The target is a DNA primase/polymerase bifunctional N-terminal domain-containing protein from Pseudonocardiaceae.

Target sequence: MSVDHDLGTKRPTSTPVDYRRTFGWPVHWRNGTLNFVIGAGIGAVAVPRARAEQVLENLARQGCRGPALSVPTKHGSVVIFLVEADILGSDAEFLPRDVRVLTAGTSIPMPGTHGPADLARWIVPPDPQQRWLPSLTAVLAAIRSAGRYR

Starting nanobody, numbered sequentially along the chain: QVQLVETGGGLVQAGGSLRLSCAASGSLFGIFIMGWFRQAPGKEREFVATIRWIDGSTYYADSVKGRFTISRDNGKNMVYLQMHSLKPEDTAIYYCAAIGAVDEDTFKPYIYWGQGTQVTVSS

Predicted complex (target, then binder):
């Protein structure tokens, strides 16, 4: 086993950003993949790629840009927006049918240290200098506005 | 369905070399990553090496970097793990894996596993 000579400790599999230390995000390594469990004040909204471009533009225009990652599904890519969770009652019933607010406890793949071997990719990476997330309400509003432009 | 069959395991002396092969049969539609994982007795399965199916990009666990090489044969749906400088701590059942898209409802990746091949590295 090769290590840096007396200068440091051997690190395990690393990521470009240490999500737990930098953001307090509940990530877990499992079978060589990094997973993020939704909950503890952090929510997520899954939007098909076809809608996600306009949603990203709306969020950027409103100054509500936050982390968004892409994952592949059998029917195409889905973009997952990370949000500060708030109460979501009957308002979820007015979303497009292909948009989902993810349930607490849902595990999603996260970009790790594997680059092109990761399933998930950041579209808007998290900012180590700014830990705040847009509110669920703001992201849902941007989604509803995206539907109106069509 | 994809089926994965590993071959090439065996007993080898420390410092030795071994090459594992994984034959994939069935449809690889929707498979994005192929790779090798291993499980030592009493331990959890751990990542060893992966290769992205589309472009051949490779990635390795820190514990095997510089000693193991993953490769593929596009024409034969074969994935290989060339292992050099083997150590007793490399002793494990080695599993070939194929990792596909996530399920739209649960966001869990579809993972297909082979039956495994034993690698034993003696002192």
């Amino acid at each position: 086993m090769s290590v840096d000579h007396d200068l440091g400790t051997k690190r395990p599999t690393s990521t470009p950003v240490d999500y737990r230390r930098t953001f307090g995000w509940p990530v877990h390594w499992r079978n060589g993949t990094l997973n993020f469990v939704i909950g503890a004040g952090i929510g997520a909204v899954a939007v098909p790629r076809a809608r996600a471009e306009q949603v990203l533009e709306n969020l950027a225009r409103q100054g509500c840009r936050g982390p968004a990652l892409s994952v592949p599904t059998k029917h195409g890519s889905v973009v997952i927006f990370l949000v500060e969770a708030d109460i979501l009652g009957s308002d979820a019933e007015f979303l497009p049918r292909d948009v989902r607010v993810l349930t607490a406890g849902t595990s999603i793949p996260m970009p790790g240290t594997h680059g092109p071997a990761d399933l998930a990719r950041w579209i808007v990476p998290p900012d180590p200098q700014q830990r705040w997330l847009p509110s669920l309400t703001a992201v849902l509003a941007a989604i509803r506005s995206a539907g109106r432009y069509r | 369905q994809v089926q994965l069959v590993e071959t090439g395991g065996g007993l080898v002396q420390a410092g030795g070399s071994l090459r594992l092969s994984c034959a994939a049969s069935g449809s690889l539609f929707g498979i994005f990553i192929m790779g090798w994982f291993r499980q030592a007795p009493g331990k959890e399965r751990e990542f060893v090496a992966t290769i992205r199916w589309i472009d051949g990009s490779t990635y390795y666990a820190d514990s095997v970097k510089g000693r193991f090489t993953i490769s593929r044969d596009n024409g034969k749906n074969m994935v290989y793990l060339q292992m050099h400088s083997l150590k007793p701590e490399d002793t494990a059942i080695y599993y070939c894996a194929a990792i596909g898209a996530v399920d739209e409802d649960t966001f869990k990746p579809y993972i297909y596993w082979g039956q495994g091949t034993q690698v034993t590295v003696s002192s």

Every structure and effect on binding described here comes from computation, not experiment.

## Mutant 1

Should the I33Q/Y59S/E104N mutant bind worse than the template (the best design so far, here the starting nanobody)?

Prediction: Yes, worse. In the template, Ile33 of CDR1 rests on target Ala117, and Tyr59 of CDR2 on target His114. Glu104 of CDR3 hydrogen-bonds to target Thr73 and His75. The mutations reduce nonpolar surface and put a shorter, neutral side chain at 104. No reliable complex emerges, and the three effects cannot be separated.

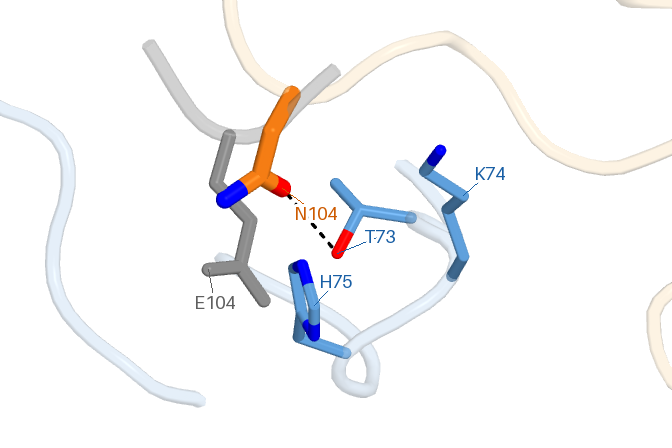
E104N beside target Thr73, Lys74 and His75, with the old side chain gray, the new one orange and target residues blue. In every panel, a dashed line is a polar contact in that particular model; some don't hold up in repeat predictions, and the text doesn't count them.

## Mutant 2

Does R52Y/F107L show enhanced affinity over the template?

Prediction: No, diminished. Binder Arg52, in CDR2, only grazes target Pro116 and Asp118, whereas Phe107, in CDR3, sits among target Ala46, Ile80, Leu102 and Ile108. Leucine may fill this hydrophobic pocket less well, but the mutant's placement is uncertain and R52Y could also contribute.

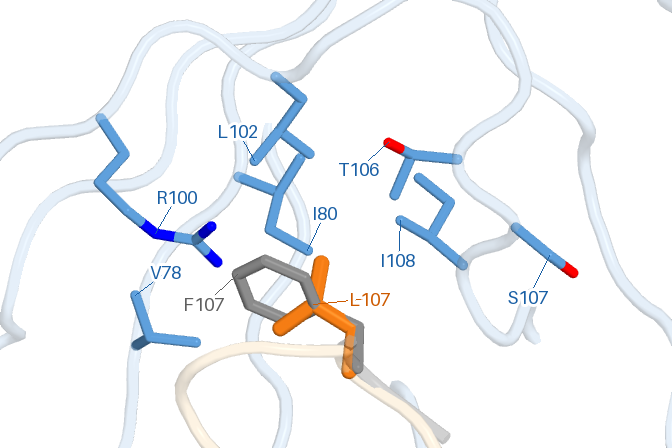
F107L with target Ile80, Leu102, Ile108 and their neighbors.

## Mutant 3

Say whether F32A raises binding.

Prediction: It doesn't; it lowers it. The ring of binder Phe32, in CDR1, lies against target Pro72 and Leu119. Alanine leaves only a methyl group, and the model finds no convincing arrangement. Since this is the only mutation, the ring appears to matter, probably by covering those nonpolar side chains.

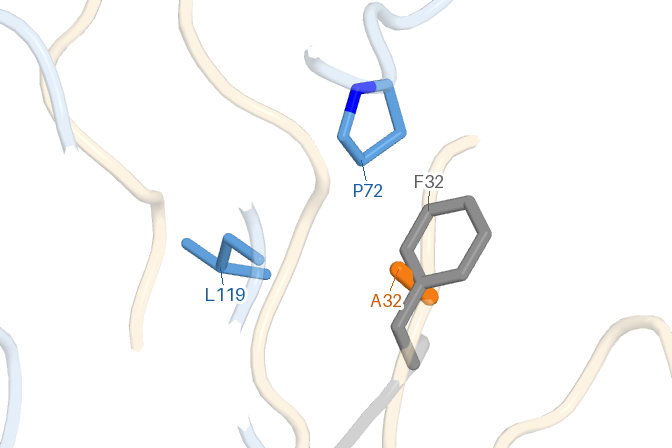
F32A near target Pro72 and Leu119.

## Mutant 4

We are choosing designs to keep: should G30N/I99F/A101Y bind worse than the template?

Prediction: No, it should bind better, and it becomes the template. In CDR3, Ile99 reached only target Leu119, while Phe99 also meets His114 and Ala117. Tyr101 keeps the alanine's contacts with target Pro72 and Thr73 and adds Lys74. In CDR1, Asn30 brushes that lysine, where glycine had no lasting contact.

The nanobody shifts, bringing its Phe37, Val102 and Pro109 against target His114, Leu119 and Thr33, respectively. The two new rings plausibly help by burying more surface, though this mutant alone cannot divide the credit.

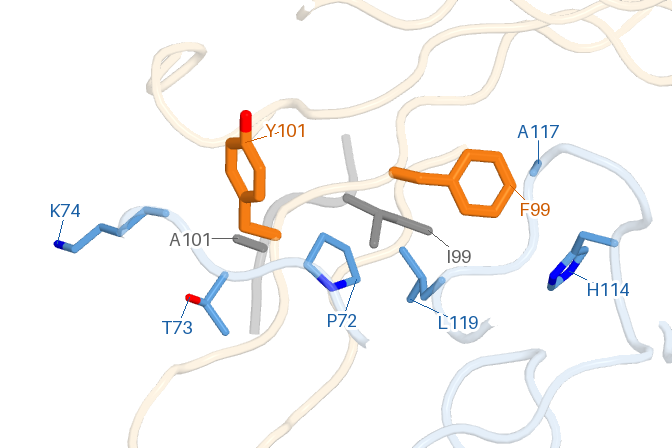
A101Y and I99F with target Pro72, Thr73, Lys74, His114, Ala117 and Leu119.

## Mutant 5

Does D105S/F107V/K108R, all in CDR3, have higher affinity than the new template?

Prediction: No, much lower. Binder Asp105 hydrogen-bonds to target Arg100 through its backbone, and Lys108 just reaches target Arg30. Binder Phe107 now contacts target Val71, Ile80, Arg100, Leu102 and Ile108. Valine seems too small to span that pocket, but with three mutations and no dependable structure, this remains an inference.

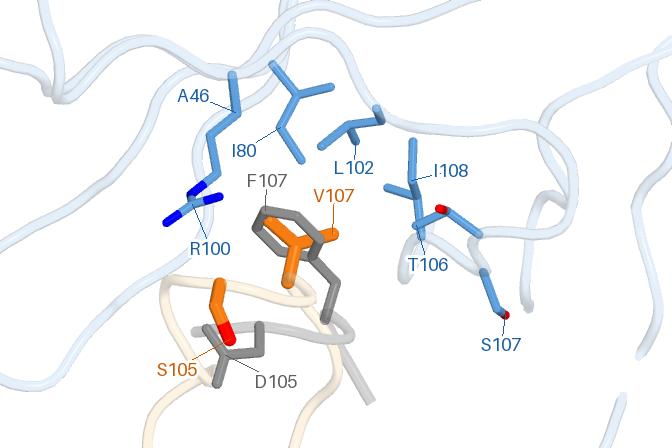
F107V and D105S with target residues including Ile80, Arg100, Leu102 and Ile108.

## Mutant 6

Say whether the CDR3 mutations F99S/E104W/I111N strengthen binding.

Prediction: They don't; they weaken it greatly. Serine removes the ring lying on target His114, Ala117 and Leu119. Tryptophan replaces the carboxylate that hydrogen-bonds to target His75, and asparagine makes polar a side chain resting on target Thr33 and Leu119. The complex cannot be modelled with confidence, and any of these could be responsible.

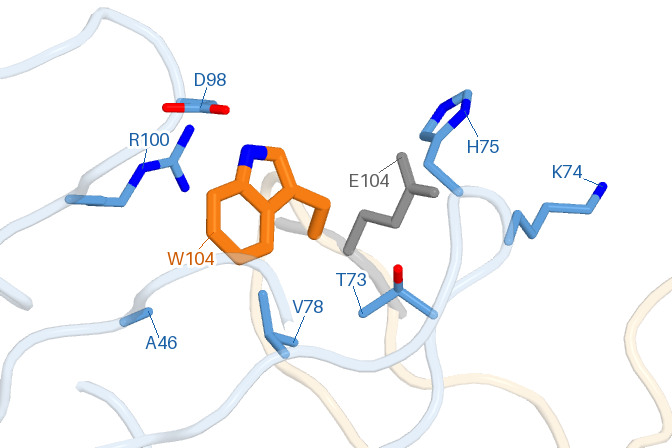
E104W amid target Thr73, Lys74, His75, Arg100 and nearby residues.

## Mutant 7

Should F99W/P109H bind worse than the template?

Prediction: Yes, far worse. In CDR3, Phe99 fits against target His114, Ala117 and Leu119, and the binder's Pro109 against target Thr33. Both replacements are bulkier, and histidine also frees a backbone that proline constrained. Crowding is a possible cause, but there is no trustworthy structure to check it against.

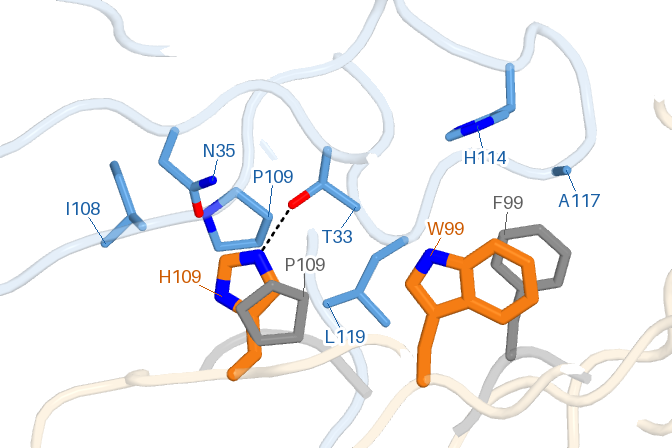
P109H and F99W with target Thr33, Asn35, Pro109, His114, Ala117 and Leu119.

## Mutant 8

Is affinity enhanced in I33V/F99I/I111N?

Prediction: No, diminished. Binder Val33 loses the isoleucine's hold on target Ala117. Returning position 99 to isoleucine gives up target His114 and Ala117, keeping only Leu119, and binder Asn111 no longer engages target Thr33 or Leu119. The nanobody moves, and its Pro109 trades target Thr33 for Leu119 while its Phe107 leaves target Val71. The net loss of nonpolar contact is a likely explanation.

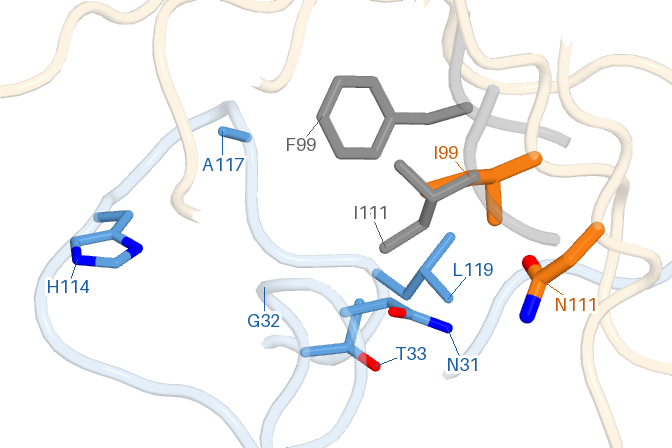
F99I and I111N with target Thr33, His114, Ala117, Leu119 and neighbors.

## Mutant 9

Say whether V102W/E104N improves binding.

Prediction: It doesn't; it lowers it sharply. Binder Val102, in CDR3, nestles against target Val71, Pro72 and Leu119, with a backbone-to-backbone hydrogen bond to Pro72. Tryptophan may be too large for so close an approach, and Asn104 may fall short of target His75. Neither idea can be confirmed, as the model settles on no clear binding mode.

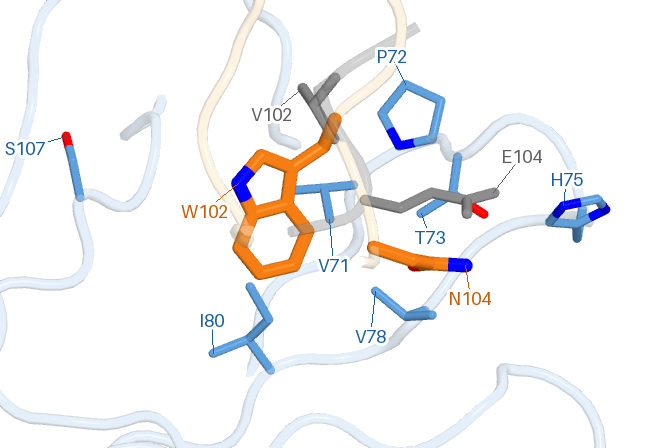
V102W and E104N with target residues including Val71, Pro72, Thr73 and His75.

## Mutant 10

Would Y59Q be expected to bind worse than the template?

Prediction: Yes, worse. Binder Tyr59, in CDR2, now lies on target Pro116, and glutamine keeps that contact. However, the nanobody shifts, separating its Phe99 from target His114 and its Ile111 from target Leu119. A flat ring may seat on proline better than a flexible amide does, steadying contacts elsewhere.

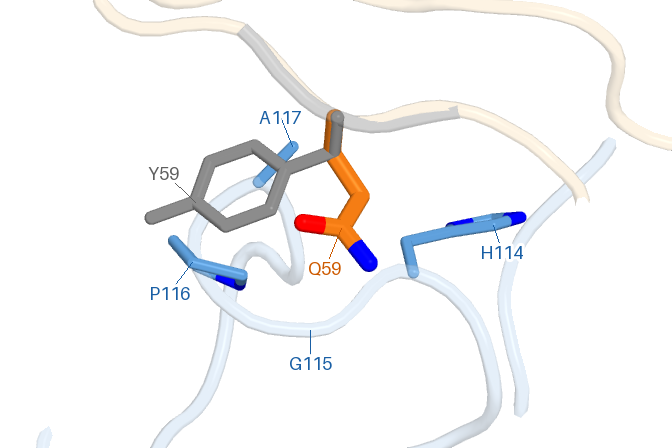
Y59Q near target His114, Gly115, Pro116 and Ala117, with the old binder laid onto the new pose.

## Mutant 11

Does T106D/F107W, in CDR3, show greater affinity than the template?

Prediction: No, lower. Binder residue 106 only skims target Thr106 and Ser107, before and after. Trp107 gains target Ala46, Val78 and Thr106 but loses Ile80 and Arg100. As the nanobody repositions, its Phe32 and Pro109 reach target Leu119, but its Val102 leaves that residue and its Phe99 leaves target His114 and Ala117. The larger ring may fit at the expense of other contacts, although the added charge could also matter.

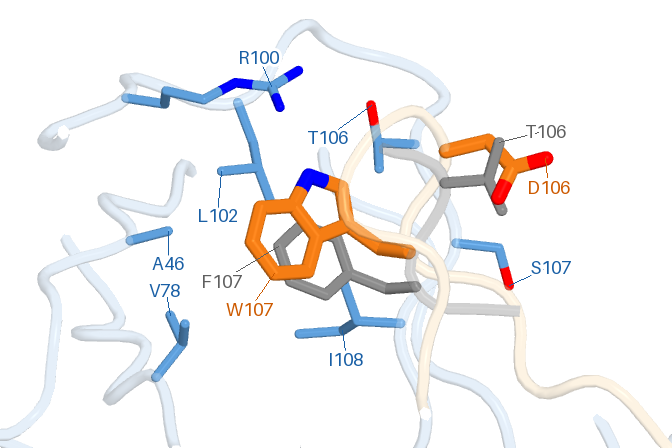
F107W and T106D with target Ala46, Val78, Arg100, Leu102, Thr106, Ser107 and Ile108.

## Mutant 12

Say whether F99L raises binding.

Prediction: It doesn't; it lowers it. Like isoleucine at this CDR3 position, leucine reaches target Leu119 but misses His114 and Ala117. The nanobody shifts, and its Phe47, Val102 and Pro109 lose target Pro116, Leu119 and Thr33, respectively. This single mutation suggests that hydrophobicity is not enough here: the phenyl ring's shape and reach also count.

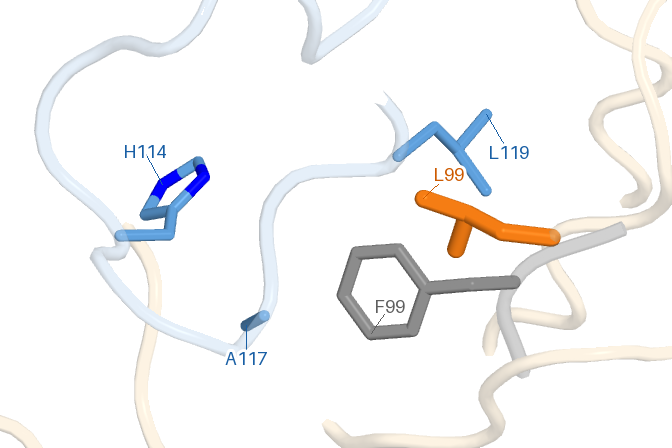
F99L beside target His114, Ala117 and Leu119.

## Mutant 13

Should the conservative set Y59F/E104D/K108R bind worse than the template?

Prediction: Yes, worse. Binder Phe59 still rests on target Pro116. Asp104 hydrogen-bonds to target Thr73 and His75, but lacks glutamate's snug fit against them and its bond to the His75 backbone. Arg108 loses the lysine's faint contact with target Arg30. Binder Phe99 also parts from target His114 and Ala117, and Val102 from target Leu119. The shorter acid is a plausible cause, though it is not tested alone.

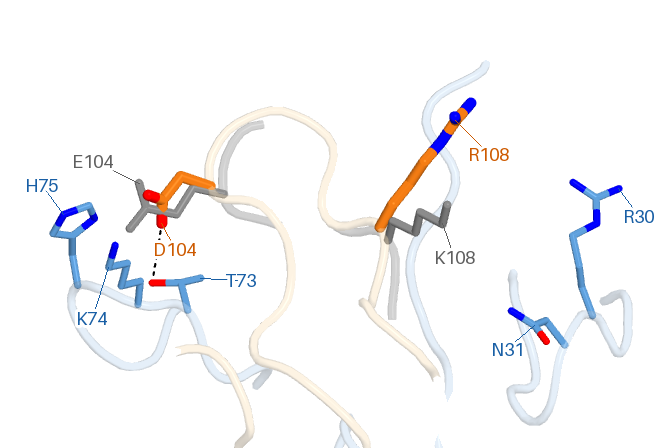
E104D and K108R with target Arg30, Asn31, Thr73, Lys74 and His75.

## Mutant 14

Does F32Y show enhanced affinity over the template?

Prediction: Yes, enhanced, and this mutant becomes the template. Either ring at this CDR1 position lies on target Pro72, so tyrosine preserves what alanine removed. Its hydroxyl makes no identified hydrogen bond, and binder Ile111 loses target Leu119. The contacts do not explain the gain.

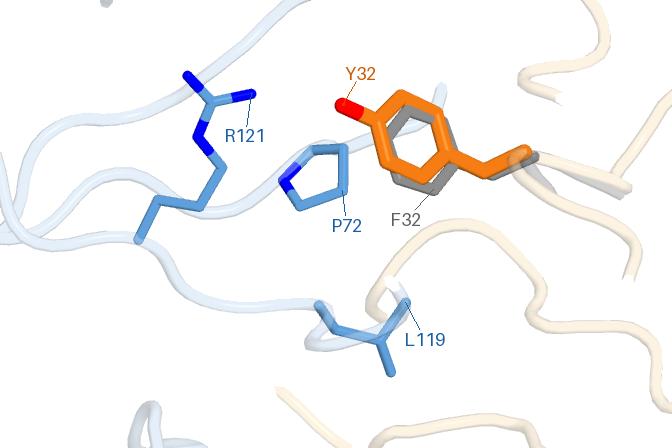
F32Y with target Pro72, Leu119 and Arg121.

## Mutant 15

Say whether I33S/P109A strengthens binding.

Prediction: It does, and both mutations are carried forward. In CDR1, Ser33 gives up the isoleucine's contact with target Ala117. In CDR3, the binder's Pro109 touched target Thr33 and made a backbone hydrogen bond to target Asn31; Ala109 rests instead on the target's Pro109.

Binder Tyr32 gains target Leu119, framework Phe47 gains target Ala117, and Phe107 exchanges target Val71 for Thr106. Smaller side chains may let the neighboring rings settle better, but neither mutation can be credited separately.

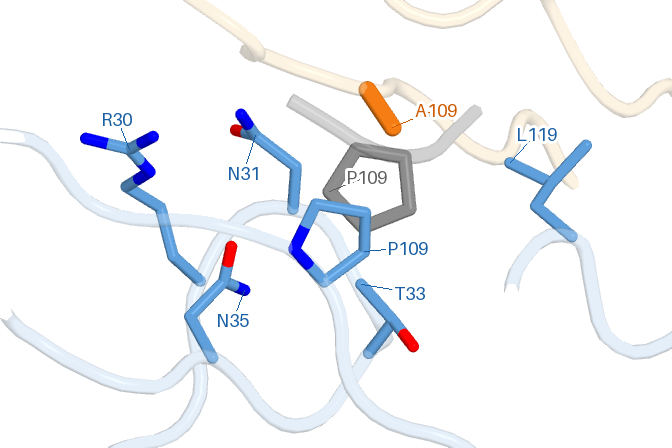
P109A with target Asn31, Thr33, Pro109, Leu119 and nearby residues.

## Mutant 16

Should T106S bind worse than the template?

Prediction: No, about the same, so the template stands. Threonine and serine at this CDR3 position both make only glancing contact with target Thr106 and Ser107. The lost methyl group apparently contributes little.

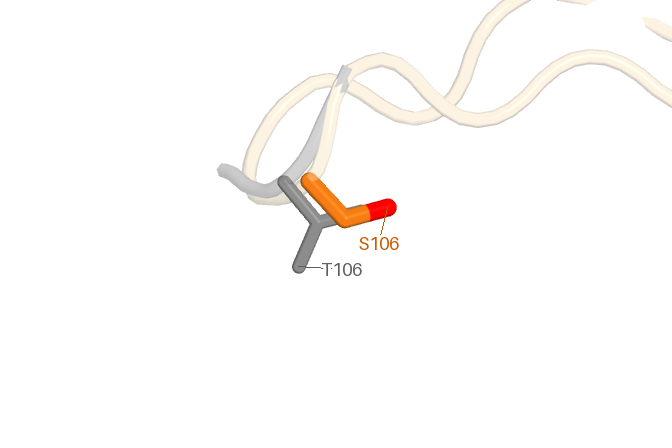
T106S, with no target residue close enough to be drawn.

## The best design

Mutant 15 is the best overall, carrying G30N, F32Y, I33S, I99F, A101Y and P109A. It has a confidently modelled interface and is predicted to bind far better than the starting nanobody.

Final sequence: QVQLVETGGGLVQAGGSLRLSCAASGSLFNIYSMGWFRQAPGKEREFVATIRWIDGSTYYADSVKGRFTISRDNGKNMVYLQMHSLKPEDTAIYYCAAFGYVDEDTFKAYIYWGQGTQVTVSS

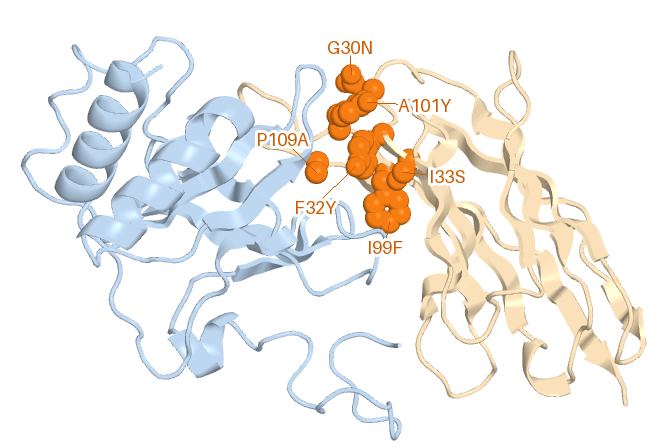
The whole final complex, with the target pale blue, the binder pale orange and side chains that differ from the start as orange spheres.

## What the target wants

The predictions favor aromatic rings of the right size on the target's nonpolar surfaces. Single mutations support binder Phe99 over leucine on target His114, Ala117 and Leu119. They also support Tyr32 over phenylalanine or alanine on target Pro72, and Tyr59 over glutamine on target Pro116.

The remaining evidence comes from combined mutations and is less certain. It favors keeping binder Phe107 in the pocket around target Ile80, Leu102 and Ile108, Tyr101 along target Pro72 to Lys74, and a compact Val102 against target Val71 and Pro72. Binder Ile111 supplies a nonpolar contact with target Thr33, and the small Ser33 and Ala109 are favored as a pair. The main polar anchor appears to be binder Glu104, long enough to bond to target Thr73 and to both the side chain and backbone of His75.

The predictions argue against mutants that remove the rings at binder positions 32, 59, 99 or 107, replace Glu104, make 111 polar, or put tryptophan at 99, 102 or 107. Binder position 106 lies at the margin, where threonine and serine are expected to serve equally well.